The target was a hemerythrin-like domain-containing protein from Nitrosomonadales, possibly one domain of a longer chain. The site was a largely helical surface, and the binder was a nanobody. Every structure and outcome here came from a prediction model, and nothing was measured in an assay.

Target sequence: MRLQWSDSLSIGNAQMDSDHRNLLGIMSTVEHALRSGNGQILSQTFQRLVDGVGIHFANEERLAKTIDLPFDNHRKMNLYLQQELEHMRIELDAKNGVWSDGAIEHFSHCLKNWMAAHIGRDERLLKPALTAQPYDLKP

Starting nanobody: QVQLVESGGGLVQAGGSLRLSCAASGSTEGYVQMGWYRQAPGKQRELVAAIGYFGATIYADSVKGRFTLSRDNAKNTVYLQMNSLKPEDTAVYYCNVEGRKDYWGQGTQVTVSS

In silico complex, binder last:
Amino acid sequence: MRLQWSDSLSIGNAQMDSDHRNLLGIMSTVEHALRSGNGQILSQTFQRLVDGVGIHFANEERLAKTIDLPFDNHRKMNLYLQQELEHMRIELDAKNGVWSDGAIEHFSHCLKNWMAAHIGRDERLLKPALTAQPYDLKP
Amino acid sequence: QVQLVESGGGLVQAGGSLRLSCAASGSTEGYVQMGWYRQAPGKQRELVAAIGYFGATIYADSVKGRFTLSRDNAKNTVYLQMNSLKPEDTAVYYCNVEGRKDYWGQGTQVTVSS
Repeated sequence: MRLQWSDSLSIGNAQMDSDHRNLLGIMSTVEHALRSGNGQILSQTFQRLVDGVGIHFANEERLAKTIDLPFDNHRKMNLYLQQELEHMRIELDAKNGVWSDGAIEHFSHCLKNWMAAHIGRDERLLKPALTAQPYDLKP
Repeated sequence: QVQLVESGGGLVQAGGSLRLSCAASGSTEGYVQMGWYRQAPGKQRELVAAIGYFGATIYADSVKGRFTLSRDNAKNTVYLQMNSLKPEDTAVYYCNVEGRKDYWGQGTQVTVSS
């Protein structure tokens, strides 16, 4: 139902877990803005999500480089996910706060699926690599 | 749970075309990313193409310009149009739905003869 941080989402890296927790928090704010019907607040909170995703994807690439993990395929998937997120933003902006309850539920579900897909892909790529070289990366 | 039904595979000569389809049913997570992977004998399963609900697409470099993925959200169905097929495209093609967990179809064989 609601995608919230829990220890089961951990991939064993402090920065990645912190990023995922932060993004889930921003998503909760986006969902709240959707239900409020305030298009300006929604646009602001969605932009925070877009920005946070960019920072997180940059952090993923730094981690992969640090542990010498091939990243080209994951980078392509990240770009695809950013494009999908941008398409969602454009559609939400076009509605300017005028949503039915059905549309709110639909967008909420889509956003949760988008995030769940990303977290799952990070788990599949990063968690095995980090288990083979357990350490906490420092800046 | 998501159930995936693939169709459209077969035998075709090089330069020919095939169209794969995959219909997804079930699961409260039915609004997810859908796509195709393929696996040739002795090789790892690789991404071919994926499409998001809002229309973002990704293609493997080896199929760009030849394959086109489209999605009918009302039917939860994706279509892979495969043109200019090459013997190297021979593989089992698996429909995939990606969310927190991956869901896979049973696979459809595509064989491209010289």

Residues are numbered sequentially along each chain, without an antibody numbering scheme. At the start, the binder's CDR2 loop lay along the target's K76 to E91, with binder F54 also reaching target F107 and C110. CDR1 met the target's H106, H109 and N113, while CDR3 formed salt bridges with its R121 and R124. Each mutant was built on the best design so far, called the reference, and compared with it.

Per the model, Y53T in CDR2 probably enhanced recognition of the target. The tyrosine had rested against target H106 and C110. Threonine gave up that packing but kept the backbone hydrogen bond to target E84, and new backbone bonds appeared from binder A56 to target H87 and binder Y59 to target K76. Binder Q33 stopped packing on target Y80. The smaller side chain may have let the loop settle better, and this mutant became the reference.

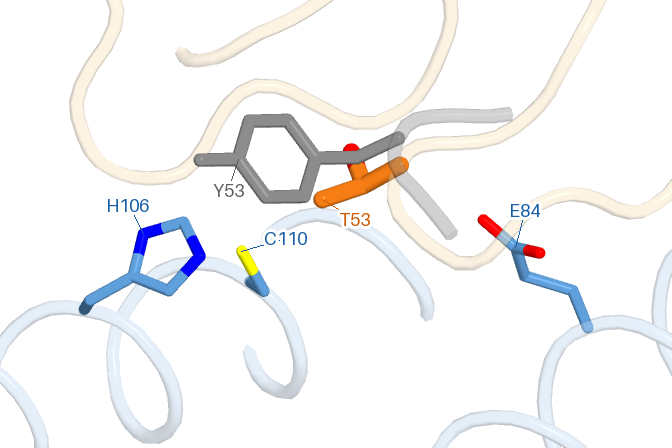
Y53T beside target E84, H106 and C110, with the old side chain gray, the new one orange and target residues blue. These views use one predicted model apiece and draw its polar contacts as dashes; the description keeps to bonds found in a majority of the models.

With F54L and A56G together in CDR2, the target was predicted to be held far more weakly, and the model found no convincing pose. F54 had nestled among target E84, H87, M88, E91, F107 and C110, while A56 lay against Y80, Q83 and E84. Leucine lacks the broad aromatic face, and glycine removes a methyl group and loosens the backbone. Either could have been responsible, and neither was kept.

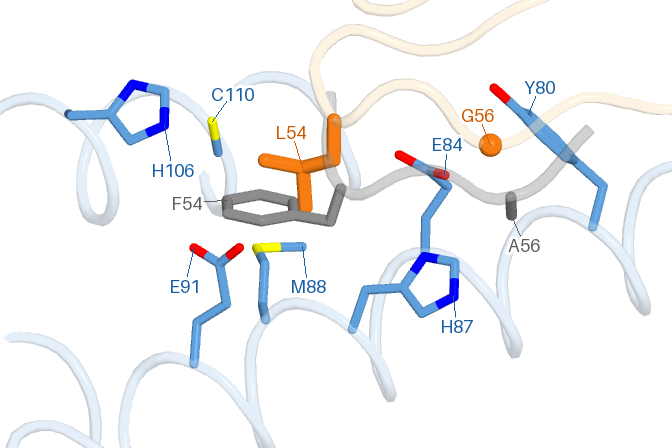
F54L and A56G with target Y80, E84, H87, M88, E91, H106 and C110.

Predicted affinity after T53L and A56G was sharply reduced, again without a reliable pose. T53 had bonded to target E84 through its backbone, and leucine might have crowded that arrangement. A56G was common to this mutant and the previous one, which made the lost methyl a suspect, though the paired substitutions left that unproven.

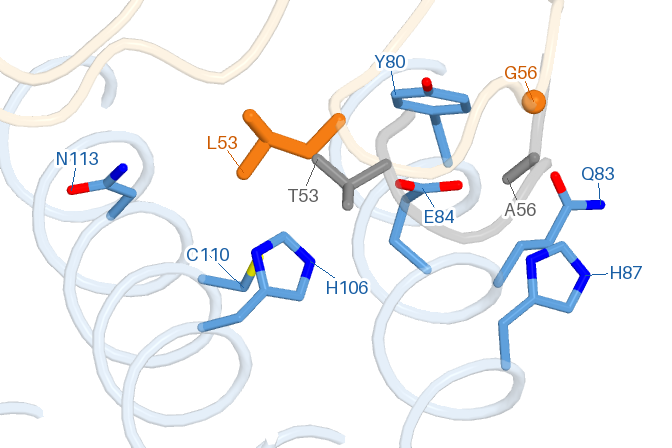
T53L and A56G with target Y80, Q83, E84, H87, H106, C110 and N113.

The binder bearing E29I in CDR1 and T53R was predicted to stick worse than the reference. Position 29 only grazed the target with either side chain. R53 kept the bond to target E84 and reached H106, and binder V32, Q33 and E98 gained packing, while binder Y59 lost its bond to target K76. The extra contact brought no net benefit, and the cost could not be assigned to either substitution.

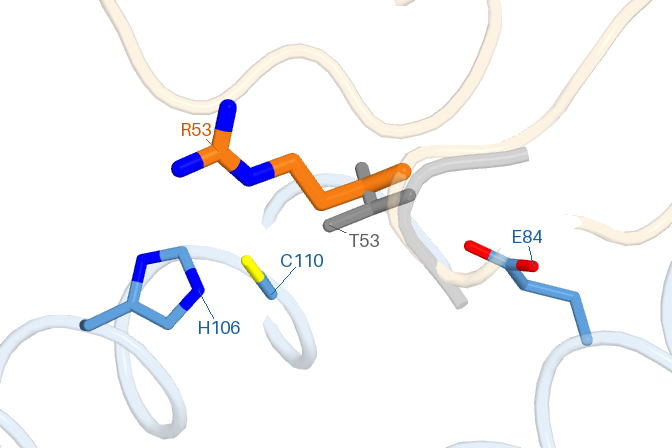
T53R with target E84, H106 and C110.

According to the model, I58D in CDR2 probably impaired recognition severely, leaving no dependable pose. The isoleucine had packed against target K76, M77 and Y80. Aspartate might seem a good partner for the lysine, but it is short and costly to strip of water, so it likely made a poor cover for the methionine and tyrosine.

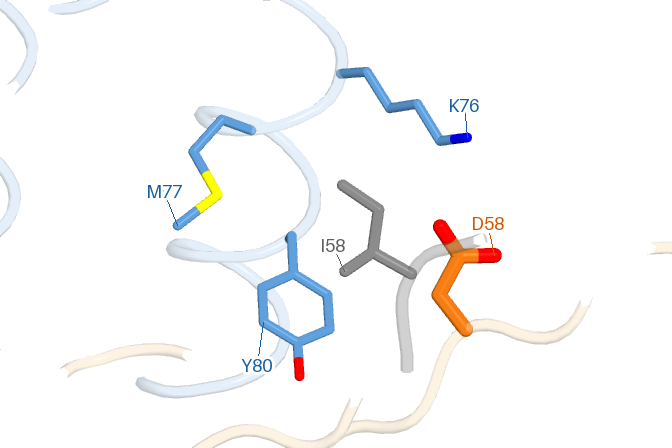
I58D with target K76, M77 and Y80.

With G52A in CDR2, the modelled hold on the target was much weaker. Alanine preserved glycine's backbone bond to target Y80 and added packing against Y80 and E84, while the bond from binder Y59 to target K76 disappeared. The loop ran close to the helix here, so even a methyl group may have been more wedge than useful contact.

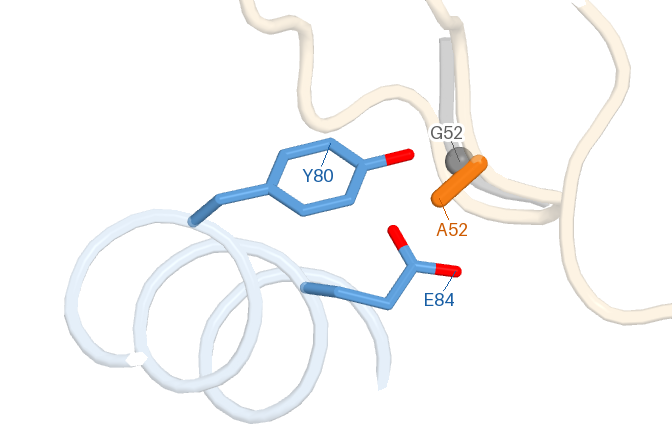
G52A with target Y80 and E84.

Computed affinity after I58L and G99L was greatly improved. L58 covered the same target residues as isoleucine, K76, M77 and Y80. In CDR3, G99 had brushed target N113, and leucine made only glancing contact with N113 and A117. The clearer gains were in CDR1, where E29 formed hydrogen bonds to target H106 and H109, and V32 a backbone bond to Y80. Meanwhile, binder Q33, A56 and Y59 lost bonds to target Y80, H87 and K76, respectively. The binder may have seated itself a little differently, but neither substitution could take the credit alone. Both were carried into the new reference.

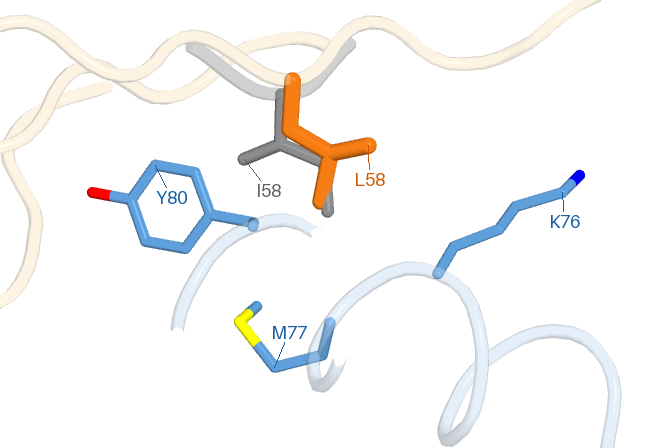
I58L with target K76, M77 and Y80.

The mutant bearing G52K and T53N was expected to stick far worse than the reference, and it had no credible pose. The original residues had made backbone bonds to target Y80 and E84. Since alanine at 52 had already been costly, a long lysine there was a plausible cause, although asparagine may have contributed.

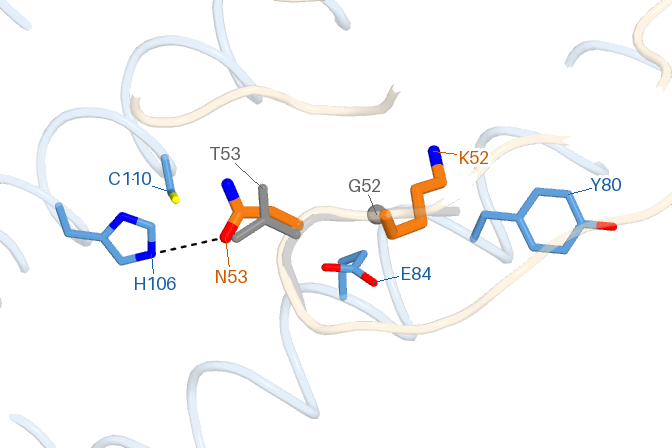
G52K and T53N with target Y80, E84, H106 and C110.

In the model, F54Q and L58F probably did great harm to recognition, and the binder could not be placed with confidence. Glutamine put a polar amide where a ring had met target M88, F107 and C110. Phenylalanine kept position 58 hydrophobic but may have been too bulky beside target M77 and Y80. Their effects could not be separated.

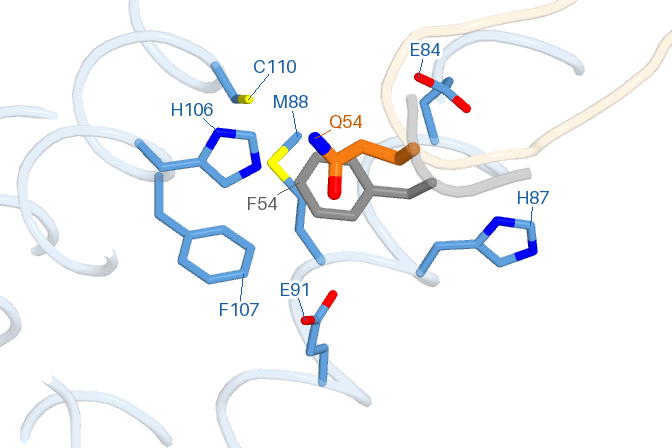
F54Q with target E84, H87, M88, E91, H106, F107 and C110.

With T53S and the CDR3 substitution R100D, the target was predicted to be held more weakly. Serine retained the backbone bond to target E84. Arginine had packed on target M1 and N113 and hydrogen-bonded to N113, whereas the shorter aspartate hardly reached N113. That loss offered the more visible explanation, though threonine's methyl may also have mattered.

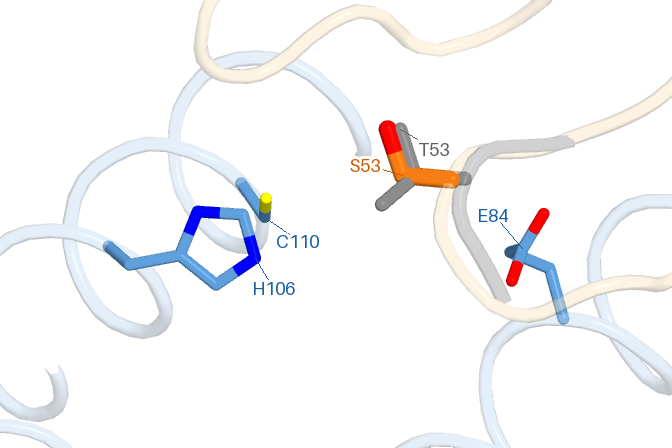
T53S with target E84, H106 and C110.

Modelled affinity after G52I was greatly reduced, with no trustworthy pose. A branched side chain presumably could not fit where glycine had brought the backbone within bonding distance of target Y80.

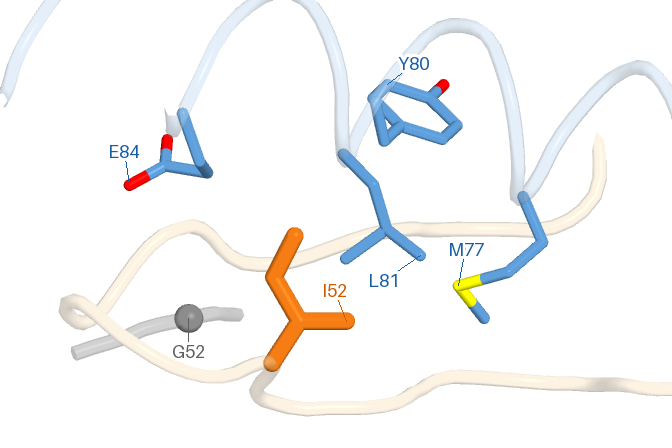
G52I with target M77, Y80, L81 and E84.

The binder bearing A56T was predicted to stick about as well as the reference. Threonine kept alanine's packing on target Y80, Q83 and E84 and added hydrogen bonds to E84 and H87. However, binder I51 and G55 lost backbone bonds to target Y80 and E84, and L58 slipped off target K76. Gains and losses may have cancelled, and alanine stayed.

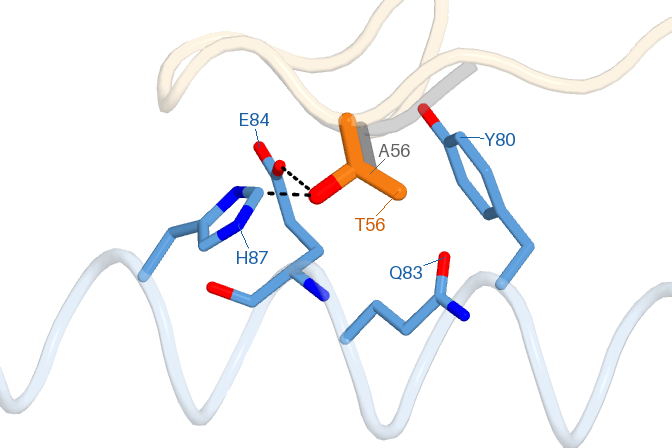
A56T with target Y80, Q83, E84 and H87.

Per the model, G30K in CDR1 probably weakened recognition drastically. Glycine had made a backbone bond to target N113, while lysine found no lasting contact. Binder E29 and V32 also lost their bonds to target H106, H109 and Y80. New contacts from binder Y31, E98 and L99 did not compensate, suggesting that glycine had allowed a favorable loop shape.

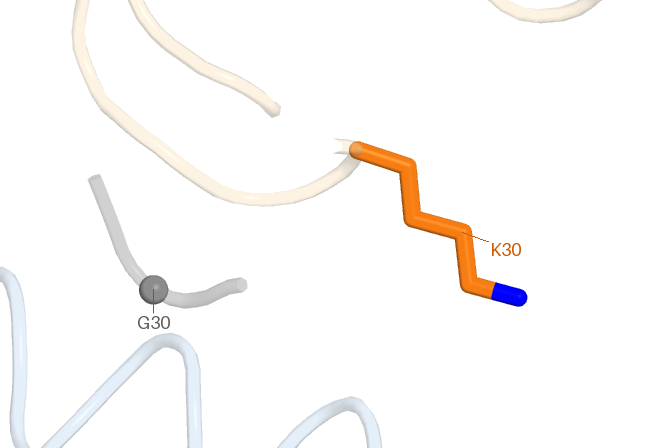
G30K with the old binder laid onto the new pose and no target residue close enough to draw.

With T57L in CDR2, the computed hold on the target was about equally tight. Both side chains merely skimmed target Y80 and Q83, so the added hydrophobic surface probably had little to work with. The reference kept threonine.

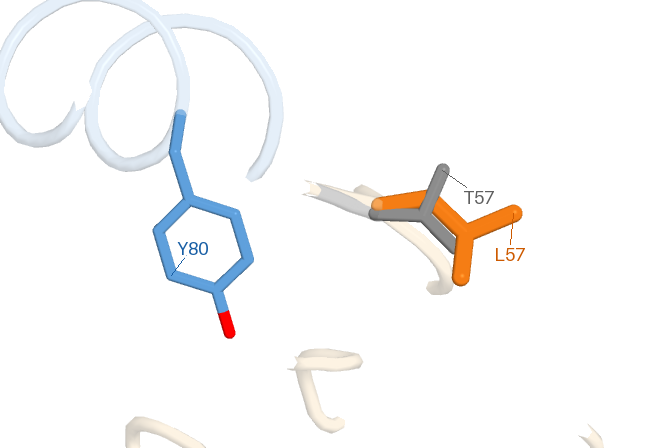
T57L with target Y80.

Predicted affinity after G52Y fell steeply, and no convincing pose emerged. Glycine's close backbone approach to target Y80 apparently left no space for a ring, in keeping with the other substitutions at this position.

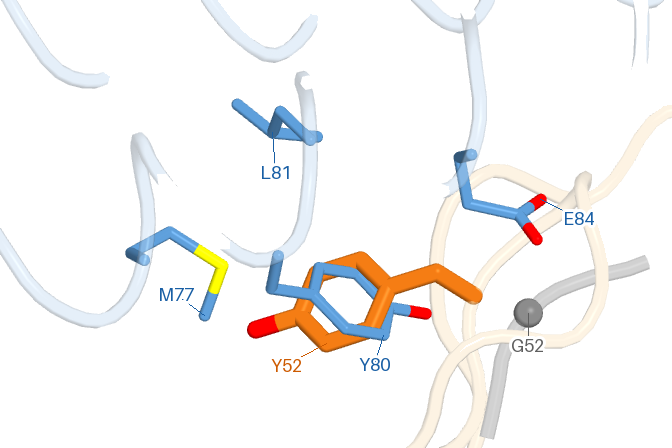
G52Y laid onto the earlier design's pose, with target M77, Y80, L81 and E84.

The best design carried Y53T, I58L and G99L. It was predicted to bind far better than the starting nanobody, with a confidently modelled interface.

Final nanobody: QVQLVESGGGLVQAGGSLRLSCAASGSTEGYVQMGWYRQAPGKQRELVAAIGTFGATLYADSVKGRFTLSRDNAKNTVYLQMNSLKPEDTAVYYCNVELRKDYWGQGTQVTVSS

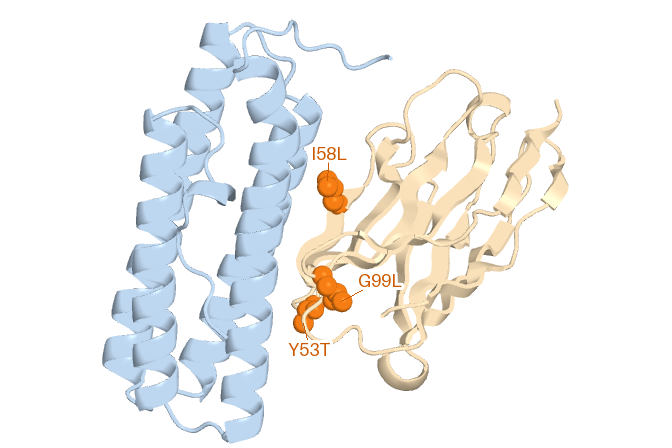
The final complex, with the target pale blue, the binder pale orange and side chains that differ from the start as orange spheres.

For this target, the predictions favored a compact CDR2 whose backbone, from 51 to 56, bonded to target Y80, E84 and H87. That meant glycine at binder position 52, threonine over tyrosine at 53, and alanine or threonine at 56. Two hydrophobic contacts supported the loop: phenylalanine at 54 against target M88, F107 and C110, and an aliphatic residue at 58 against K76, M77 and Y80. F54 was only ever replaced alongside another change, and leucine at 58 arrived together with leucine at 99.

Around that core, the favored design used binder E29 against target H106 and H109, G30 and R100 against N113, and salt bridges from binder D61 and E98 to target K76 and R121. Position 57 accepted either threonine or leucine. The predictions argued most clearly against any side chain at 52, aspartate at 58 and lysine at 30, and added contacts alone were a poor guide to predicted affinity.